Interviewer: The target is a restriction endonuclease S subunit from Bacteroidales: MSAISKQAFAQKPNGWNRLDTLFSKGKAGGTPTSTNKEYYNGEIPFLSINDITKQGKYVRYTENHLSRSGLENSSAWVVPEYSLIISMYASVGLVTINEVPITTSQAMFAMQLRDKDLLDYLYYYLSYFKYRHIHKYLETGTQSNINADIVRGIMIPTYGHSRNMKIASTLQGIDAKMVV

The starting design is a 70-residue minibinder: QLSPEEKIRKLAEKVADYLLEKYGDDPDKAGEVLSKITILYAKAQGPKATKKHLKLFAFDTKEAIFSRLA

Computed backbone of the complex, before any changes:
Amino acid sequence: MSAISKQAFAQKPNGWNRLDTLFSKGKAGGTPTSTNKEYYNGEIPFLSINDITKQGKYVRYTENHLSRSGLENSSAWVVPEYSLIISMYASVGLVTINEVPITTSQAMFAMQLRDKDLLDYLYYYLSYFKYRHIHKYLETGTQSNINADIVRGIMIPTYGHSRNMKIASTLQGIDAKMVV
Amino acid sequence: QLSPEEKIRKLAEKVADYLLEKYGDDPDKAGEVLSKITILYAKAQGPKATKKHLKLFAFDTKEAIFSRLA
């Protein structure tokens, strides 16, 4: 990147990519029939918004768990560790990274990234930059949620590996020391 | 006349500029200083400080930092 001015470079990414080009697998979860207690008496983590609120960027445990039967008799699927998860309903735009295999309700969209080095960058972009834009969209469109097609089409600016990593590490360091 | 939210946004922009200028290569220190600035902001607001406005200040500052690094 030679003679480009600092302002033009700082405001112009190397490219814009749809979010769905950055993951190898992505889809919504599923909720086993909630009145069937046999579906919820096992050990398979089942993520809730409260789990994310309590744990923040990384989730390692959940209050609720599915049985194998609950998993097999629903659209739920086991999201592998170090995936990116975004809420589409209830706390729209809330994002987390799971540190253990986990299931989610249909209200969340989980993504296995092609390049896990982007995981932290996408977390911060979606959480601290795109979040406000999503909520403006909801306010102007009279809608209360987003869907998987909207998530797949989120445009992600990229600035090259080194800059993406710098952005993520800077915000990670600030978050680690900040009281809120 | 600016709303409380607009005042918070303007302060967050200035704080982001300051943190990146002084501590851009030391994110741990930047975070410590941001925490101190947030406490000072809450004290300056006194009983009128709300959790909503403190959270908005922190959010706007981090968003401004992202925008300047991007």

Where do they meet?

Designer: Binder helices 2 and 3 lie against a mostly helical site. There the target offers aromatic Tyr121, Tyr124, Tyr125, Tyr128 and Phe129, aliphatic Ile167, Leu171 and Ile174, and charged Arg132, Lys166, Asp175 and Lys177. Every structure and outcome here is computed, not measured. Each mutant is compared with the template, the best binder so far.

Interviewer: Should I prioritize G31S/L69W when choosing which binders to make?

Designer: No, predicted binding falls sharply. In the template, Gly31 on helix 2 grazes target Ile174, Lys177 and Met178, while Leu69 on helix 3 rests against target Ile167 and Thr170. Both replacements are larger and may crowd the interface, but the mutant has no reliable pose, and I cannot separate their effects.

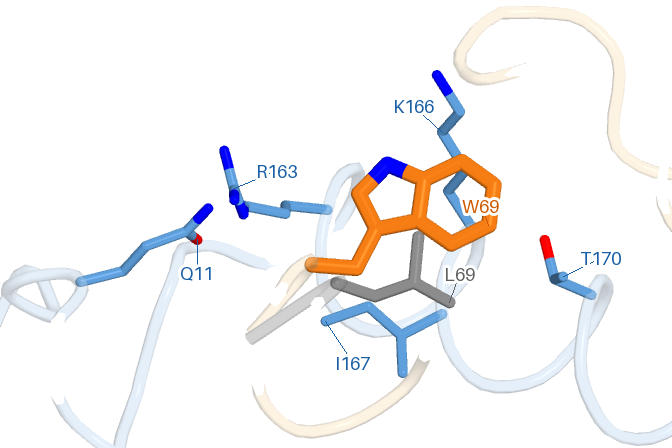
L69W beside target Ile167 and Thr170, with the old side chain gray, the new one orange and target residues blue. In every panel, a dashed line is a polar contact in that particular model; the text counts only contacts that most of the models share.

Interviewer: Is E63F beneficial, detrimental or neutral?

Designer: Detrimental, by prediction. Binder Glu63 on helix 3 lies against target Tyr128 and Phe129 and forms a salt bridge with Arg132. Phenylalanine keeps only Tyr128, so a ring seems a poor exchange for the charge pair.

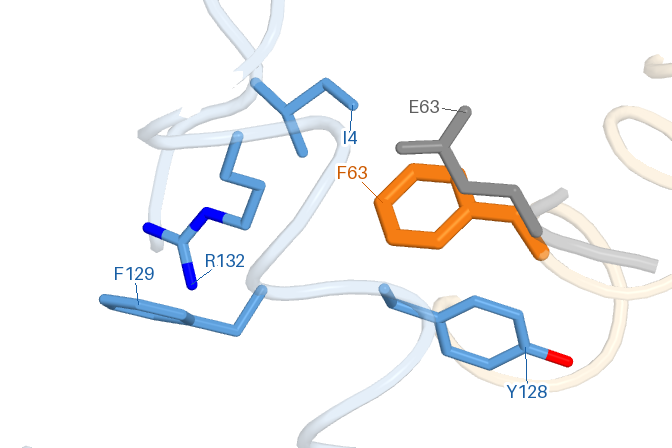
E63F with target Tyr128, Phe129 and Arg132.

Interviewer: Is K55L/F66Y a weaker or stronger partner for the target?

Designer: Weaker, the prediction suggests. Binder position 55 on helix 3 only brushes the target as either residue. On the same helix, Phe66 nestles among target Tyr121, Tyr124, Tyr125, Ile167 and Leu171. Tyrosine adds a hydrogen bond to Tyr121 but loses Tyr124 and Leu171. Either mutation could be responsible.

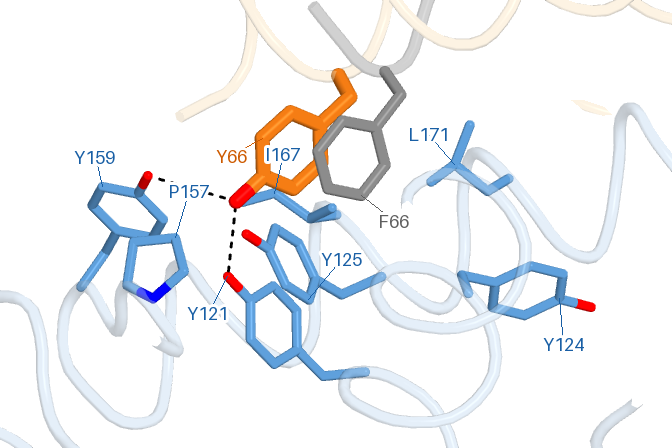
F66Y among target Tyr121, Tyr124, Tyr125, Ile167 and Leu171.

Interviewer: What is the impact of A64E on binding strength?

Designer: Predicted strength decreases. Binder position 64, on helix 3, makes no lasting target contact before or after, so the contacts do not explain the loss.

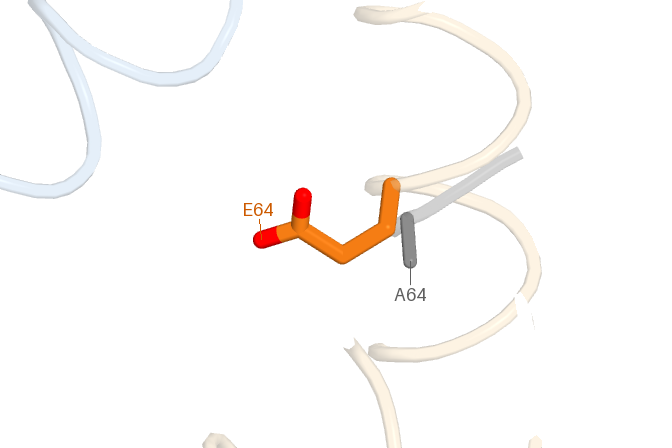
A64E, with no target residue close enough to draw.

Interviewer: Should I prioritize L56V?

Designer: There is no particular reason to, as predicted binding is about the same. Binder Leu56 on helix 3 only skims target Arg132, and valine has no steady contact, so little seems to depend on that touch. The template keeps leucine.

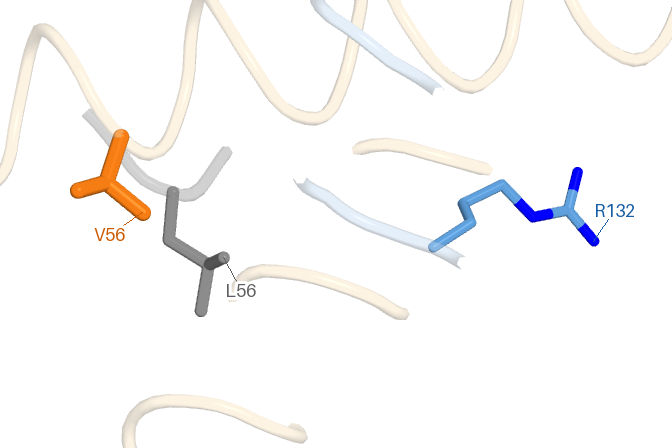
L56V near target Arg132.

Interviewer: Which label fits G31Q: beneficial, detrimental or neutral?

Designer: Strongly detrimental in the prediction. Binder Gly31 sits close to target Ile174, Lys177 and Met178, and with glutamine the binder cannot be placed with confidence. Both mutants that add a side chain here fare badly, suggesting there is little room for one.

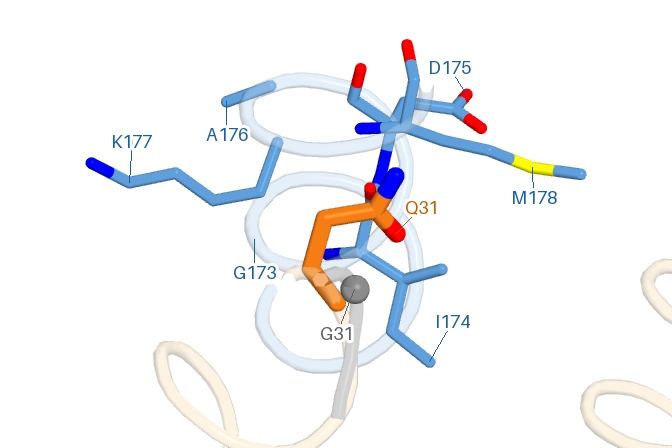
G31Q laid onto the template's pose, near target Ile174, Lys177 and Met178.

Interviewer: Does L69D make a weaker or stronger partner?

Designer: A much weaker one, as modelled. Binder Leu69 covers target Ile167 and Thr170, whereas aspartate yields no dependable pose. A short, charged side chain probably suits that largely nonpolar patch poorly.

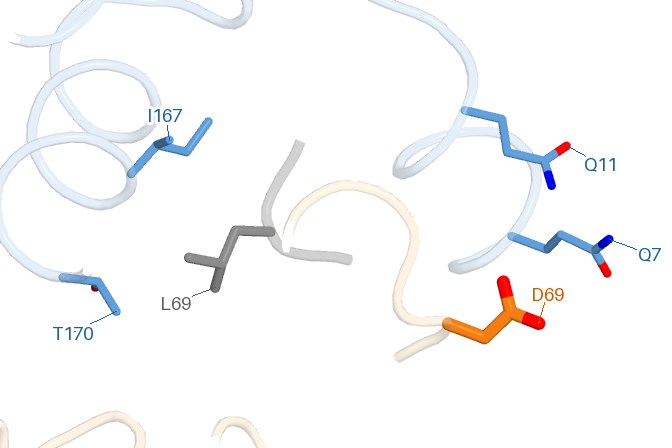
L69D with target Gln7, Gln11, Ile167 and Thr170.

Interviewer: How does A70F affect binding strength?

Designer: Computed strength decreases. Ala70, the binder's last residue, touches target Tyr159. Phenylalanine reaches instead to target Tyr121, Tyr125 and Ile167, the pose shifts, and binder Phe66 loses Tyr121. The two rings may compete for one surface.

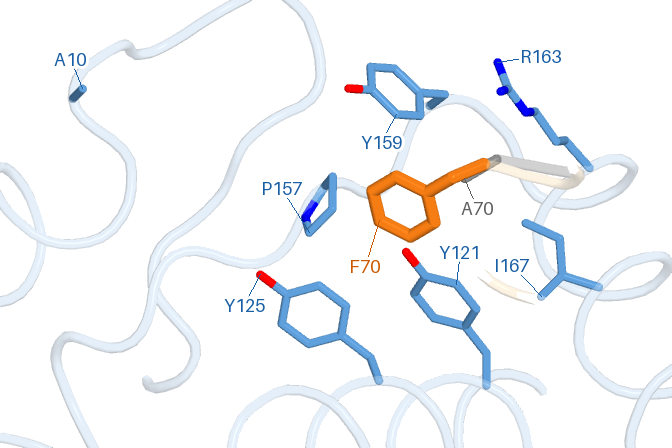
A70F with target Tyr121, Tyr125, Tyr159 and Ile167.

Interviewer: Does E63V/F66M deserve priority?

Designer: No, expected binding falls. Binder Val63 keeps target Tyr128 and Phe129 but cannot form the Arg132 salt bridge. Binder Met66 retains most of the ring's neighbours, losing target Tyr124 and adding Phe9 and Phe129. The cost could come from the missing charge, the flexible chain replacing a rigid ring, or both.

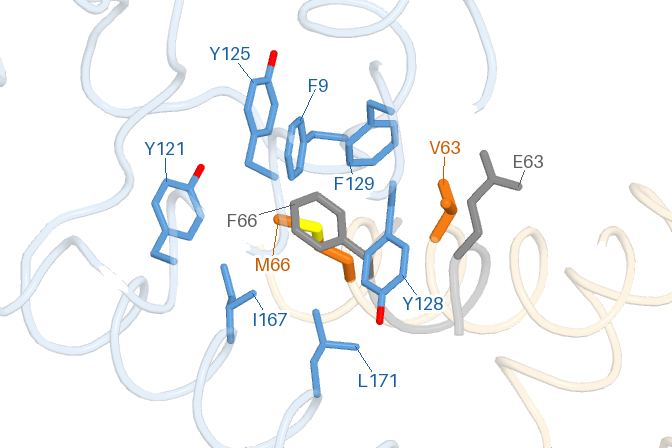
E63V/F66M with target Phe9, Tyr121, Tyr125, Tyr128 and Phe129.

Interviewer: Would you call E32R/F66Y beneficial, detrimental or neutral?

Designer: Neutral, by prediction, so the template stays. Binder position 32 on helix 2 still touches target Lys177, though now with like charges together. Binder Tyr66 again hydrogen bonds to target Tyr121, this time keeping Leu171 and adding Tyr128. Tyrosine therefore seems tolerable in some combinations, but its effect alone is unknown.

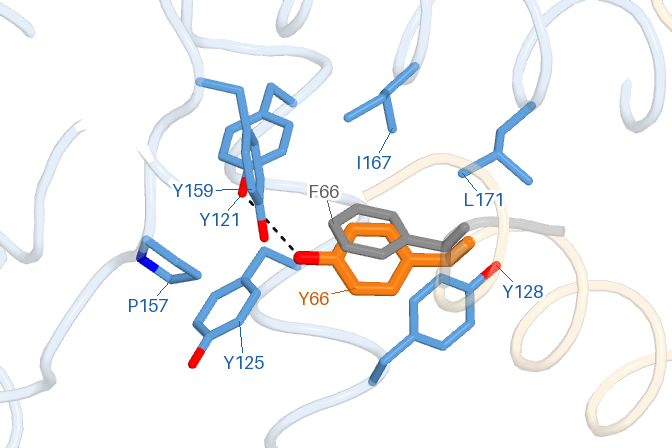
F66Y with target Tyr121, Tyr125, Tyr128 and Leu171.

Interviewer: Is G24P/D28E a weaker or stronger partner?

Designer: Stronger, the prediction says, and it becomes the template. In the binder loop before helix 2, Gly24 hardly reaches target Lys166, while Pro24 makes a backbone hydrogen bond to it. On helix 2, Glu28 keeps aspartate's contact with target Lys177 and adds Gly173. Proline may steady the loop and glutamate offers more reach, but neither can be credited alone.

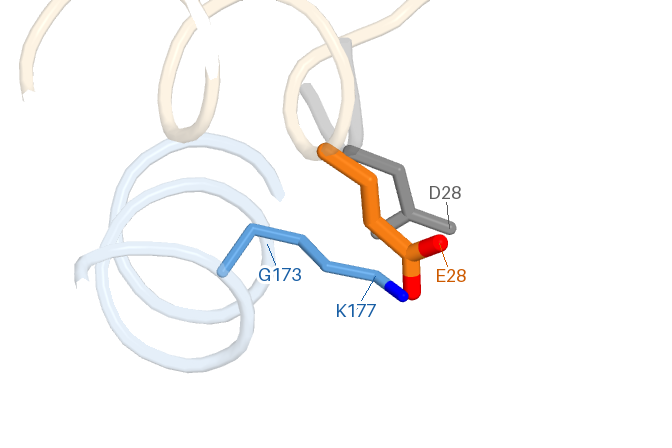
D28E beside target Gly173 and Lys177.

Interviewer: What impact does A70F have on this template?

Designer: Predicted binding strength drops steeply. Binder Ala70 here touches target Phe9 and Tyr159. Phenylalanine keeps Tyr159, makes a backbone hydrogen bond with target Ala10 and spreads onto Tyr121, Tyr125 and Ile167. Again the pose shifts and binder Phe66 loses Tyr121, while binder Asp60 loses its salt bridge to target Arg132. The new contacts seem to come at the expense of the wider fit.

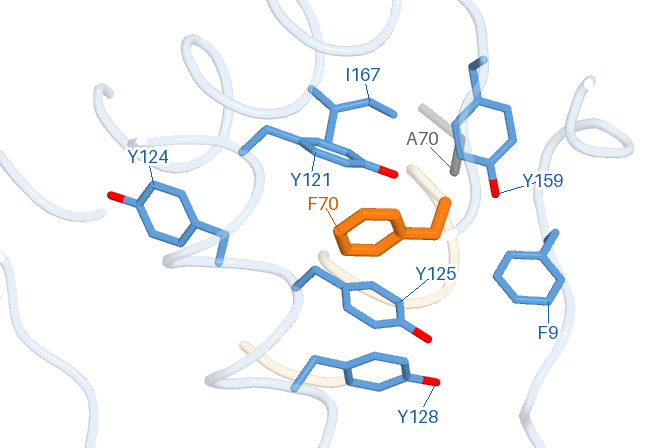
A70F with target Phe9, Tyr121, Tyr125, Tyr159 and Ile167.

Interviewer: Should D60N be a priority?

Designer: Yes, predicted binding rises, and it joins G24P/D28E in the template. On helix 3, asparagine gives up aspartate's salt bridge to target Arg132 and has no steady contact of its own. Elsewhere, binder Phe66 gains target Tyr128, and binder Arg9 no longer sits near the similarly charged Arg132. Better packing and less repulsion may outweigh the lost bridge.

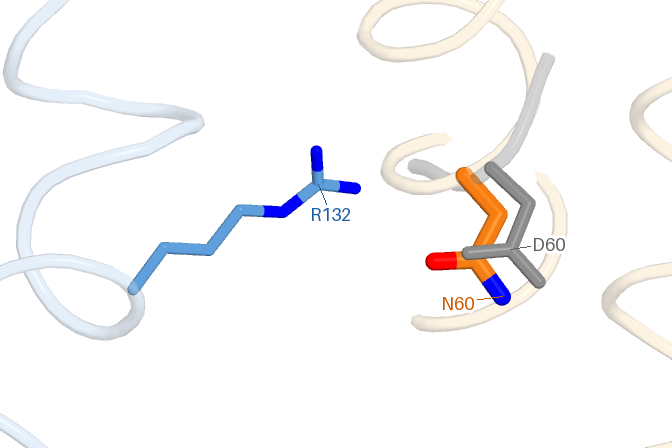
D60N near target Arg132.

Interviewer: Choose a label for A58Y/S67V: beneficial, detrimental or neutral.

Designer: Severely detrimental, as computed. On helix 3, Ala58 just grazes target Met178, while tyrosine presses against it and hydrogen bonds to Asp175. Binder position 67 keeps its backbone hydrogen bond with target Ala10. Binder Lys62 loses Met178, so tyrosine may displace it, and valine generally suits helices poorly. Neither explanation is tested separately.

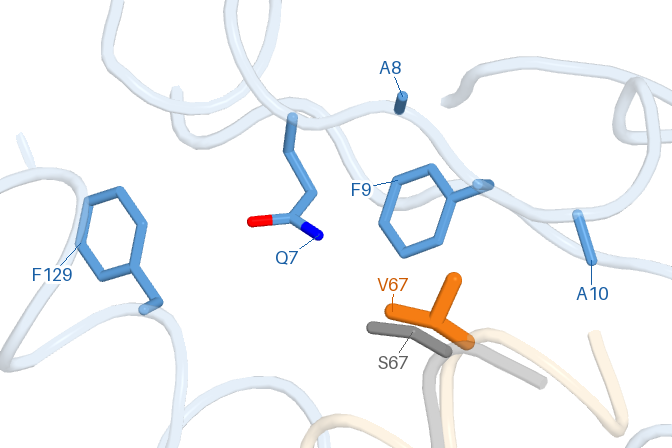
S67V with target Ala8, Phe9, Ala10 and Phe129.

Interviewer: Is the F66V mutant a weaker or stronger partner?

Designer: Far weaker, by prediction. In this template, Phe66 touches target Phe9, Tyr121, Tyr124, Tyr125, Tyr128, Phe129, Ile167 and Leu171. Valine reaches only Ile167 and Leu171, probably leaving the aromatic pocket unfilled.

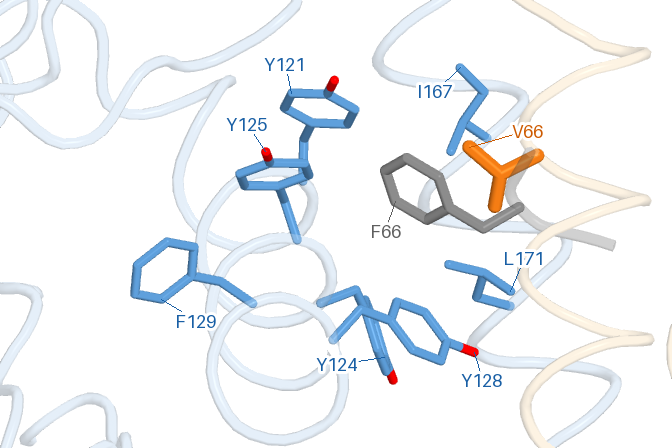
F66V among target Tyr121, Tyr125, Tyr128, Ile167 and Leu171.

Interviewer: What does F59L do to binding strength?

Designer: Modelled strength decreases. Binder position 59 on helix 3 meets target Tyr128 either way, but binder Ala30 loses target Ile174 and binder Glu63 loses target Phe129. A flat ring against Tyr128 may seat the binder better than leucine does.

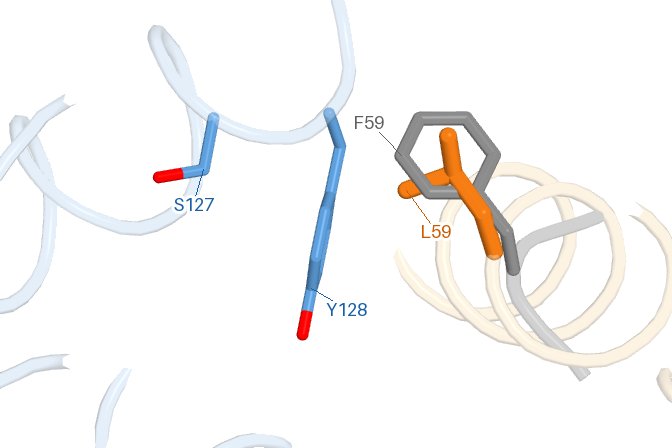
F59L beside target Ser127 and Tyr128.

Interviewer: Which design is best overall?

Designer: G24P/D28E/D60N, predicted to bind far better than the starting design, with a confidently modelled interface: QLSPEEKIRKLAEKVADYLLEKYPDDPEKAGEVLSKITILYAKAQGPKATKKHLKLFAFNTKEAIFSRLA

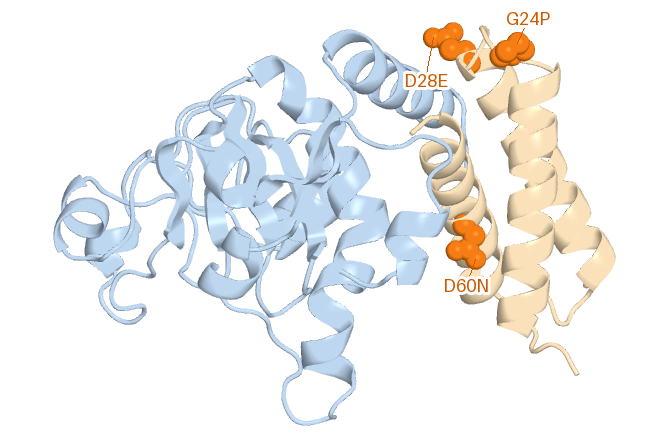
The whole final complex, with the target pale blue, the binder pale orange and the G24P/D28E/D60N side chains as orange spheres.

Interviewer: What does this target want from a binder?

Designer: The predictions favor a hydrophobic face on binder helix 3, with the ring of Phe66 in the target's aromatic pocket, Phe59 against target Tyr128, and aliphatic Ile65 and Leu69 over target Ile167, Leu171 and Ile174. Around that face, binder Glu63, Lys62 and Asp25 pair with target Arg132, Asp175 and Lys166 respectively, though the mutants probe only Glu63 among these.

They also favor glycine at binder position 31, alanine at 70, Pro24 together with Glu28, and neutral asparagine at 60. They disfavor bulk at 31 or 70, a negative charge at 64 or 69, a small side chain at 66, hydrophobic replacements at 63, and the A58Y/S67V pair. An added contact seems worthwhile only when the rest of the interface stays well seated.